The site on this Bacillus HK97 gp10 family phage protein poses two chemical problems. Its helices present a long, mostly hydrophobic surface to be covered, while the edge of a neighbouring strand offers backbone groups that need hydrogen-bond partners.

Target sequence: MSIRIDVSGFGQLAANIGRYNNQMKQRVKDTVDNTATDIQSQAKAEANVDTDDMRRKIEKKPTVSTGGTIRGSVQSLAEYTVHVNYGHMIKAGQVFYDKRSKTFRKVKRTRFIPGSYFFTRSVTKGRSDFSREIGKALRFDG

Starting binder sequence: MSKSKKEKIKELKKAFKEFAKEVMKEGAKKEKEEDGFDFEVSDKIFDGFKERASEIIKEIKEEEES

Folding the sequences together gives this model.
Amino acid sequence: MSIRIDVSGFGQLAANIGRYNNQMKQRVKDTVDNTATDIQSQAKAEANVDTDDMRRKIEKKPTVSTGGTIRGSVQSLAEYTVHVNYGHMIKAGQVFYDKRSKTFRKVKRTRFIPGSYFFTRSVTKGRSDFSREIGKALRFDG
Amino acid sequence: MSKSKKEKIKELKKAFKEFAKEVMKEGAKKEKEEDGFDFEVSDKIFDGFKERASEIIKEIKEEEES
Repeated sequence: MSIRIDVSGFGQLAANIGRYNNQMKQRVKDTVDNTATDIQSQAKAEANVDTDDMRRKIEKKPTVSTGGTIRGSVQSLAEYTVHVNYGHMIKAGQVFYDKRSKTFRKVKRTRFIPGSYFFTRSVTKGRSDFSREIGKALRFDG
Repeated sequence: MSKSKKEKIKELKKAFKEFAKEVMKEGAKKEKEEDGFDFEVSDKIFDGFKERASEIIKEIKEEEES
């Protein structure tokens, strides 16, 4: 983190640190919220468009500063998101409903369906961006 | 700038670096093995930094007035 301190006026330095302290909680809160929002938006956009339930279950909790704590989060609450993201096995003999044909069909052979990693990619990018942006939020420039 | 004043400014810069490091460490403390983003930091870290920085600045101001 880069720190600049203006030594030509320590009275101004004290005022600047007071202003920094008043603002830094809000800056951190905003940075956390922006990161969570970006992760949620990217994950929803990259999710399989066949299920609105999966997109809805990518849940961002409100970013809060209640009880003396700043917290923000994004998590997937849908169990089938784990299957879409990481991949899963389908077993021969399993019966499934085929929405395209509107019929029940049977899996012919057991196989692994590879994951898309859509949620993992969104979180990984968001964490990288967050590390950069939180450094800016905590910067003191005199 | 006096040696004592220069050392106090260095101490203040160190306090900013330590604060940023503590915010990141504490905030990421609840990250779990599951994929997800979960950041949580207490106001106590912000208050502790304010107290530390204010003490250093007070010392610098007292040296200016001597």

The starting design is a 66-residue minibinder with two helices that lie against the target and, between them, a short strand that pairs with the target's strand. All structures here, and all effects on binding, are judgments from computation rather than measurements.

The first mutant has valine in place of Phe16, a residue of the binder's first helix that rests against target Ile3, Ile17, Tyr20 and Phe140. It ranks worse than the starting design and is dropped. Valine still meets target Tyr20 and Phe140 but misses both isoleucines, and its neighbours lose hold of the target's N-terminal segment. It probably fills too little of the ring's space and offers nothing in return.

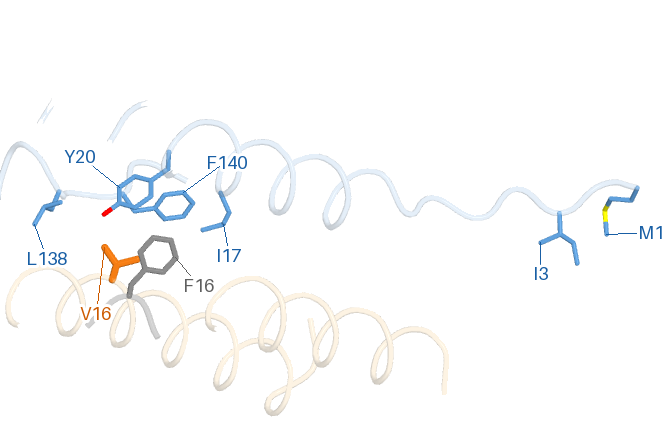
Valine (orange) in place of binder Phe16 (gray), with target residues including Ile3, Ile17, Tyr20 and Phe140 in blue. Here and below, any dashes link polar atoms that lie close in one sampled model; the text goes by what most predictions agree on, which may be fewer bonds.

Earlier in the same helix, alanine goes in place of Ile9, which touches target Val7 and Phe10. Predicted binding is essentially unchanged, and Ile9 stays. Alanine keeps the contact with target Phe10 while binder Met1 picks up target Val7, which may offset the smaller side chain.

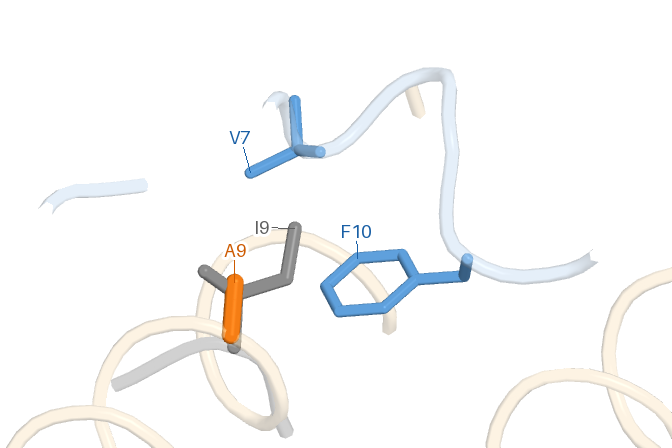
Alanine in place of binder Ile9 near target Val7 and Phe10, with the old binder laid onto the new pose.

Lysine in place of Phe49 alters a residue of the second helix that leans on target Tyr20. This mutant ranks far worse and is discarded. The lysine finds no lasting partner, and the first helix loses contacts with target Ile3 and Ile5. The ring likely both covers nonpolar surface and supports the packing around it, jobs that suit a flexible, charged chain poorly.

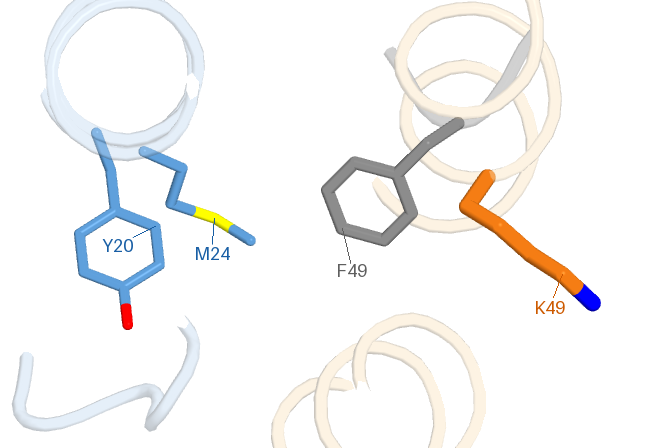
Lysine in place of binder Phe49, with target Tyr20 and Met24.

Back on the first helix, lysine is tried in place of Leu12, which contacts target Ile5 and Ile17. The substitution is predicted to weaken binding greatly, so leucine remains. Lysine makes no stable contact, the binder shifts, and its Phe16 parts from target Ile3 and Tyr20. The cost of burying a charge among hydrophobic side chains is a plausible cause.

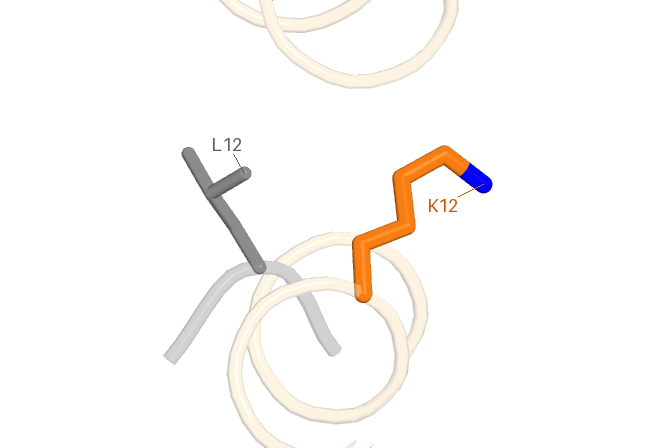
Lysine in place of binder Leu12, with the old binder laid onto the new pose.

The next mutant puts serine in place of Ile57, on the second helix against target Ala14 and Ile17. It ranks about level with the starting design, which is still the best design so far. Serine touches target Leu13 and Ala14, suggesting that this spot does not demand a large hydrophobic group.

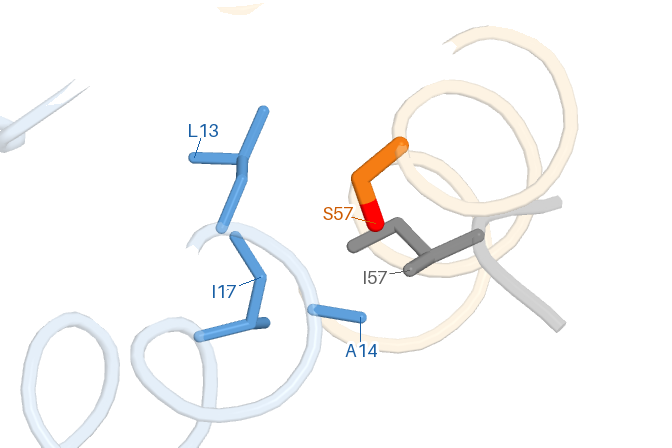
Serine in place of binder Ile57, with target Leu13, Ala14 and Ile17.

Three substitutions then come together: arginine in place of Asp35, methionine in place of Val41 and tyrosine in place of Ser42. In the binder's loop, Asp35 hydrogen-bonds to target Tyr86. In its strand, Val41 pairs with the backbone of target Ile70, and Ser42 grazes target Gly68 and Thr69. The mutant ranks far worse and is set aside. It cannot be placed reliably on the target, so there are no new contacts to interpret. Disturbed strand pairing is possible, but no single substitution can be blamed.

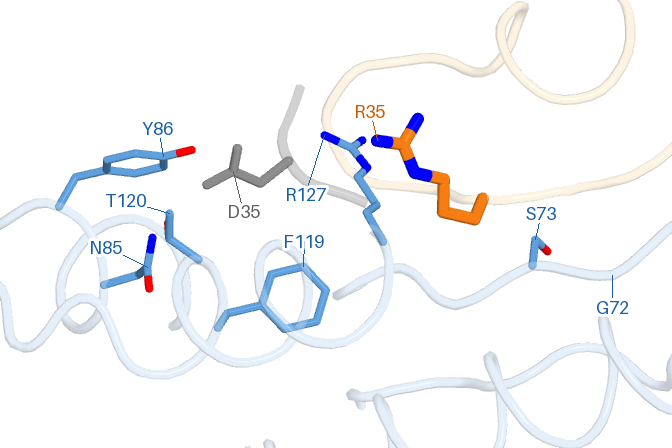
Arginine in place of binder Asp35, laid onto the earlier design's pose, near target Tyr86, Phe119, Thr120 and Arg127.

Phenylalanine in place of Ala28 changes a first-helix position that has no consistent contact with the target. It ranks better and becomes the best design so far. The ring lies against target Arg127 and Phe130, although binder Gly36 loses its backbone hydrogen bond to that arginine. The gain probably comes from reaching a part of the target that alanine is too short to engage.

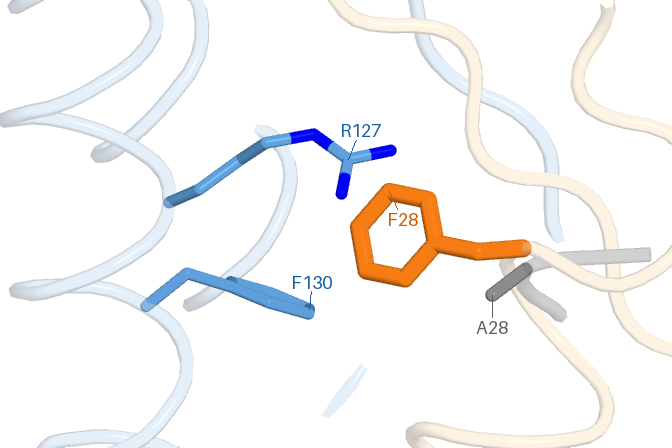
Phenylalanine in place of binder Ala28, with target Arg127 and Phe130.

Onto that design go alanine in place of Glu22, proline in place of Asp35 and glutamine in place of Lys50. Glu22 has no regular target partner, Asp35 now touches target Tyr86 and Phe119 and hydrogen-bonds to Thr120, and Lys50 lies along target Ile17 and Asn21. Binding is predicted to weaken, and none is kept. Alanine stays clear of the target, glutamine adds a hydrogen bond to target Asn21, and proline retains only target Tyr86. The lost loop contacts may be responsible, though this mutant does not isolate them.

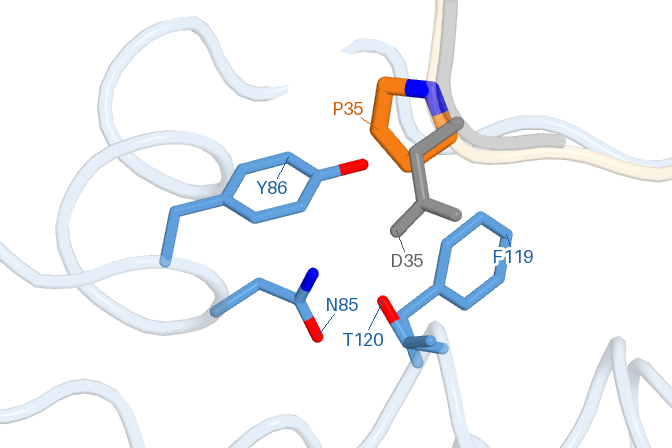
Proline in place of binder Asp35, with target Asn85, Tyr86, Phe119 and Thr120.

Aspartate in place of Phe28 exchanges the ring that meets target Arg127 and Phe130 for a carboxylate. The ranking hardly moves, and phenylalanine is retained. Aspartate forms a salt bridge with target Arg127, and the hydrogen bond from binder Gly36 returns. Charge pairing and packing thus appear to be comparable ways of using this position.

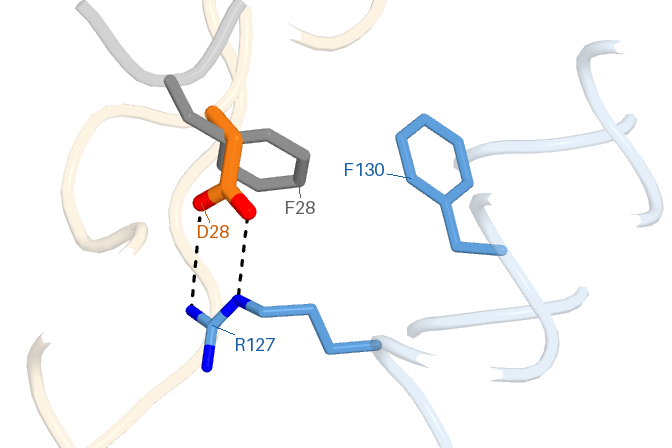
Aspartate in place of binder Phe28, with target Arg127 and Phe130.

Another mutant combines leucine in place of Phe19, serine in place of Glu34 and glutamine in place of Lys50. Phe19 touches target Met24 and Leu138, Glu34 in the loop has no steady partner, and Lys50 touches target Ile17 and Asn21. It ranks about the same as the best design so far and is not adopted. Leucine keeps the ring's partners, serine brushes target Gln75, and glutamine hydrogen-bonds to target Asn21. An aliphatic side chain seems adequate at position 19, at least in this combination.

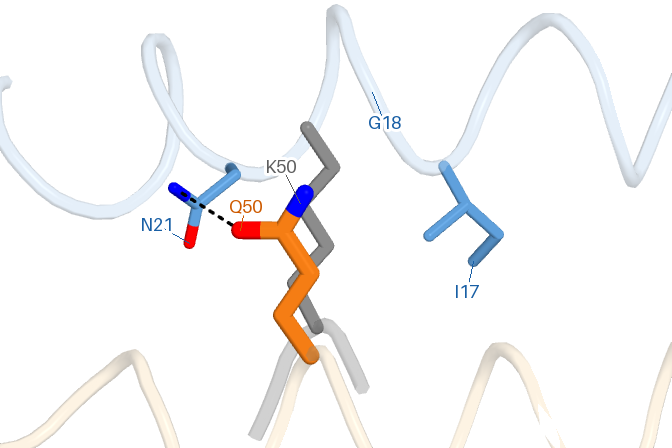
Glutamine in place of binder Lys50, with target Ile17, Gly18 and Asn21.

Next come methionine in place of Val23, tyrosine in place of Lys61 and phenylalanine in place of Glu64. Val23 sits among target Val28, Ile134 and Leu138. Near the end of the second helix, Lys61 rests on target Phe10, which Glu64 only skims. Predicted binding holds steady, and the substitutions are not carried forward. Both new rings meet target Phe10 and tyrosine also reaches Leu13, but methionine loses target Ile134. Gains and losses may cancel, or each may matter little.

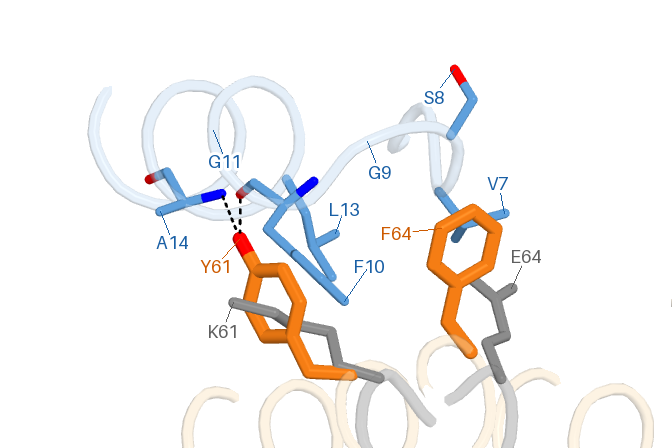
Tyrosine in place of binder Lys61 and phenylalanine in place of Glu64, with target residues including Phe10 and Leu13.

A further mutant carries phenylalanine in place of Asp35, glycine in place of Asp43 and valine in place of Lys50. Asp35 contacts target Tyr86, Phe119 and Thr120, and Lys50 contacts target Ile17 and Asn21. Asp43, at the start of the second helix, makes a salt bridge to target Lys25 and a backbone hydrogen bond to Gly68. The mutant ranks no differently to speak of and is left behind. Phenylalanine spreads over a target patch including Val82, Tyr86 and Phe119, glycine keeps only the backbone bond, and valine touches target Asn21. The wider loop packing might balance the lost salt bridge.

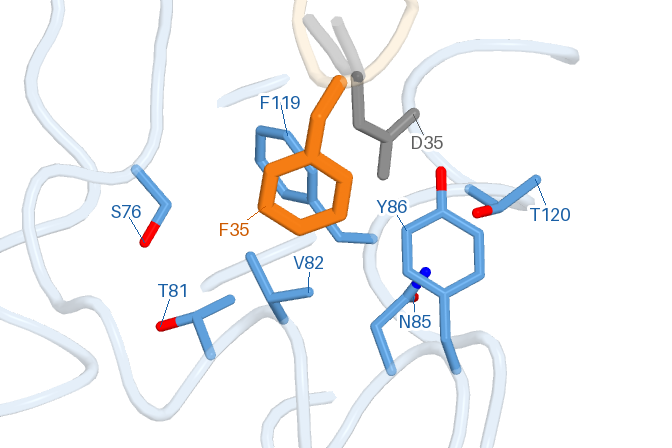
Phenylalanine in place of binder Asp35, with target residues including Val82, Asn85, Tyr86 and Phe119.

Three rings are then exchanged, with asparagine in place of Phe16, methionine in place of Phe19 and leucine in place of Phe39. Here Phe16 touches target Ile5, Met24 and Phe140, Phe19 touches target Met24 and Leu138, and the strand's Phe39 touches target Val28, Val32 and Phe130. There is no clear change in predicted binding, and the rings stay. Methionine keeps target Met24, and leucine preserves the strand pairing and much of the packing. Asparagine hydrogen-bonds to target Tyr20 and the backbone of Leu138, which may compensate for its missing ring.

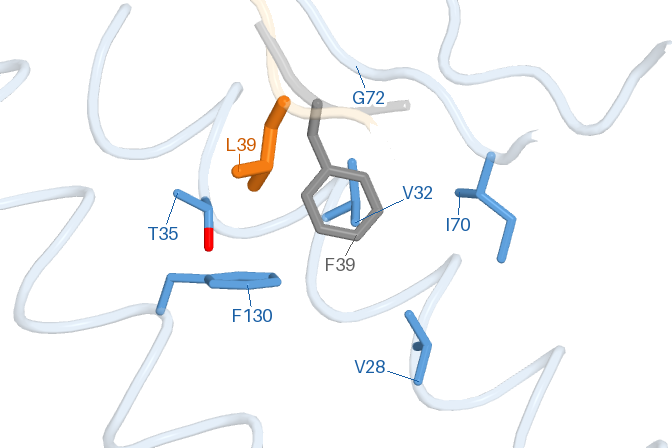
Leucine in place of binder Phe39, with target residues including Val28, Val32, Gly72 and Phe130.

Valine in place of binder Met24 is tested with serine in place of Glu34 and leucine in place of Glu64. The methionine lies against target Phe130, Ser131 and Ile134, Glu34 has no lasting contact, and Glu64 just reaches target Phe10. Together they are predicted to strengthen binding, making this the best design so far. Valine keeps methionine's partners, leucine settles on target Phe10, serine holds no contact, and binder Ala20 now meets target Ile134. A closer fit of the first helix or better cover of target Phe10 could explain the gain, but the credit cannot be divided.

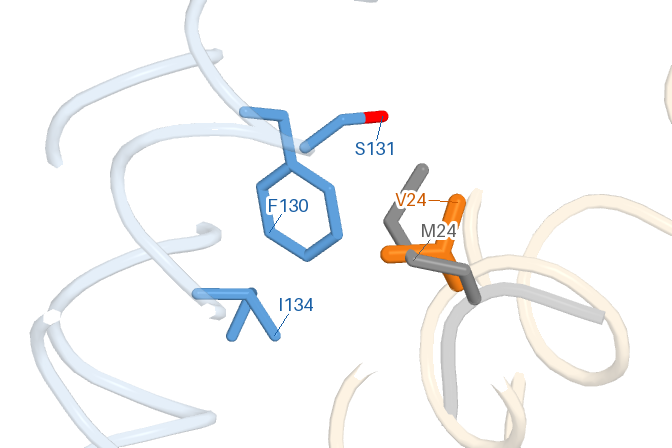
Valine in place of binder Met24, with target Phe130, Ser131 and Ile134.

In this new background, methionine goes in place of Phe16, which contacts target Met24 and Phe140. The mutant ranks worse, so phenylalanine stays. Methionine keeps those partners and adds target Leu138, so its own contacts do not explain the result. Binder Ala20 and Val24 both lose target Ile134, hinting that the ring helps to seat the helix.

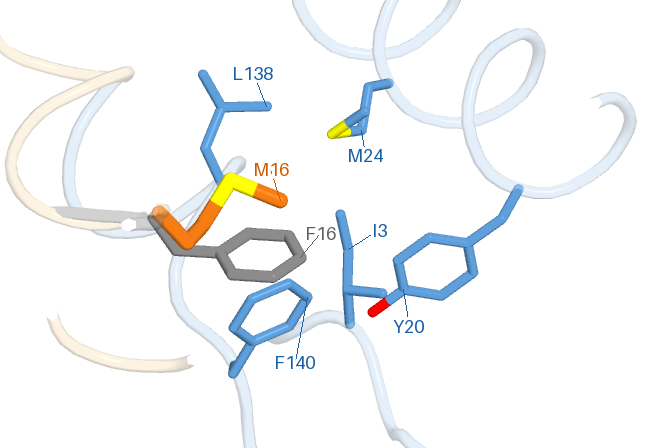
Methionine in place of binder Phe16, with target residues including Met24, Leu138 and Phe140.

Aspartate in place of Glu18 and lysine in place of Glu33 accompany glutamine in place of Lys50. Neither first-helix glutamate engages the target consistently, while Lys50 touches target Ile17 and Asn21. The mutant ranks on a par with the best design so far and is not taken up. The new charged residues find no target partner, and glutamine again hydrogen-bonds to target Asn21. That bond may be worth little more than the bonds to water it replaces.

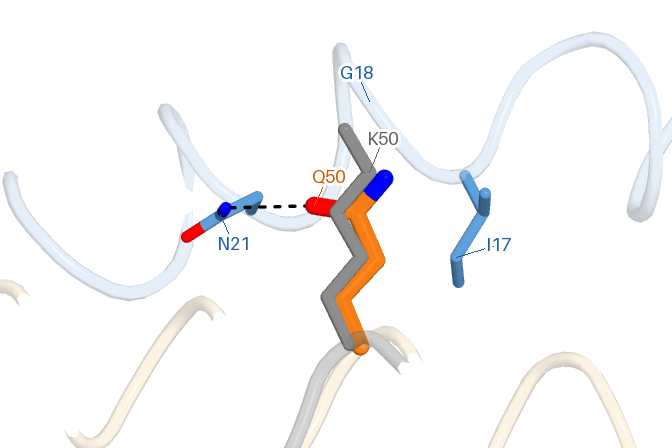
Glutamine in place of binder Lys50, beside target Ile17, Gly18 and Asn21.

The best design overall has valine in place of Met24, phenylalanine in place of Ala28, serine in place of Glu34 and leucine in place of Glu64. It ranks better than the starting design, and its interface is predicted with confidence.

Final binder sequence: MSKSKKEKIKELKKAFKEFAKEVVKEGFKKEKESDGFDFEVSDKIFDGFKERASEIIKEIKEELES

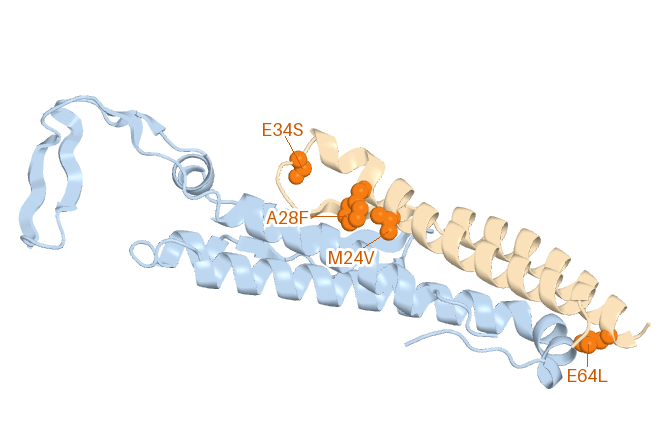
The whole final complex, with the target pale blue, the binder pale orange and the side chains that differ from the start as orange spheres.

The predictions favor a binder that covers the target's helices with hydrophobic side chains while pairing its strand residues 37, 39 and 41 with the backbone of target Val74, Gly72 and Ile70. Binder Leu12 and Phe49 appear central, and lysine should be avoided at both. Position 16 prefers phenylalanine to valine or methionine, although a hydrogen-bonding asparagine is tolerated in one combination. Position 28 benefits from a side chain that reaches target Arg127 or Phe130, whether aromatic or acidic. Val24, Ser34 and Leu64 in the binder are favored as a set, and its Phe37 and Phe46 pack broadly but remain untested.

Binder positions 9 and 57 accept small residues, and no mutant with glutamine at position 50 ranks better. The loop and strand call for caution: the combination with phenylalanine at position 35 is tolerated, but the predictions disfavor the one with proline there, and strongly disfavor arginine there alongside bulkier residues at 41 and 42.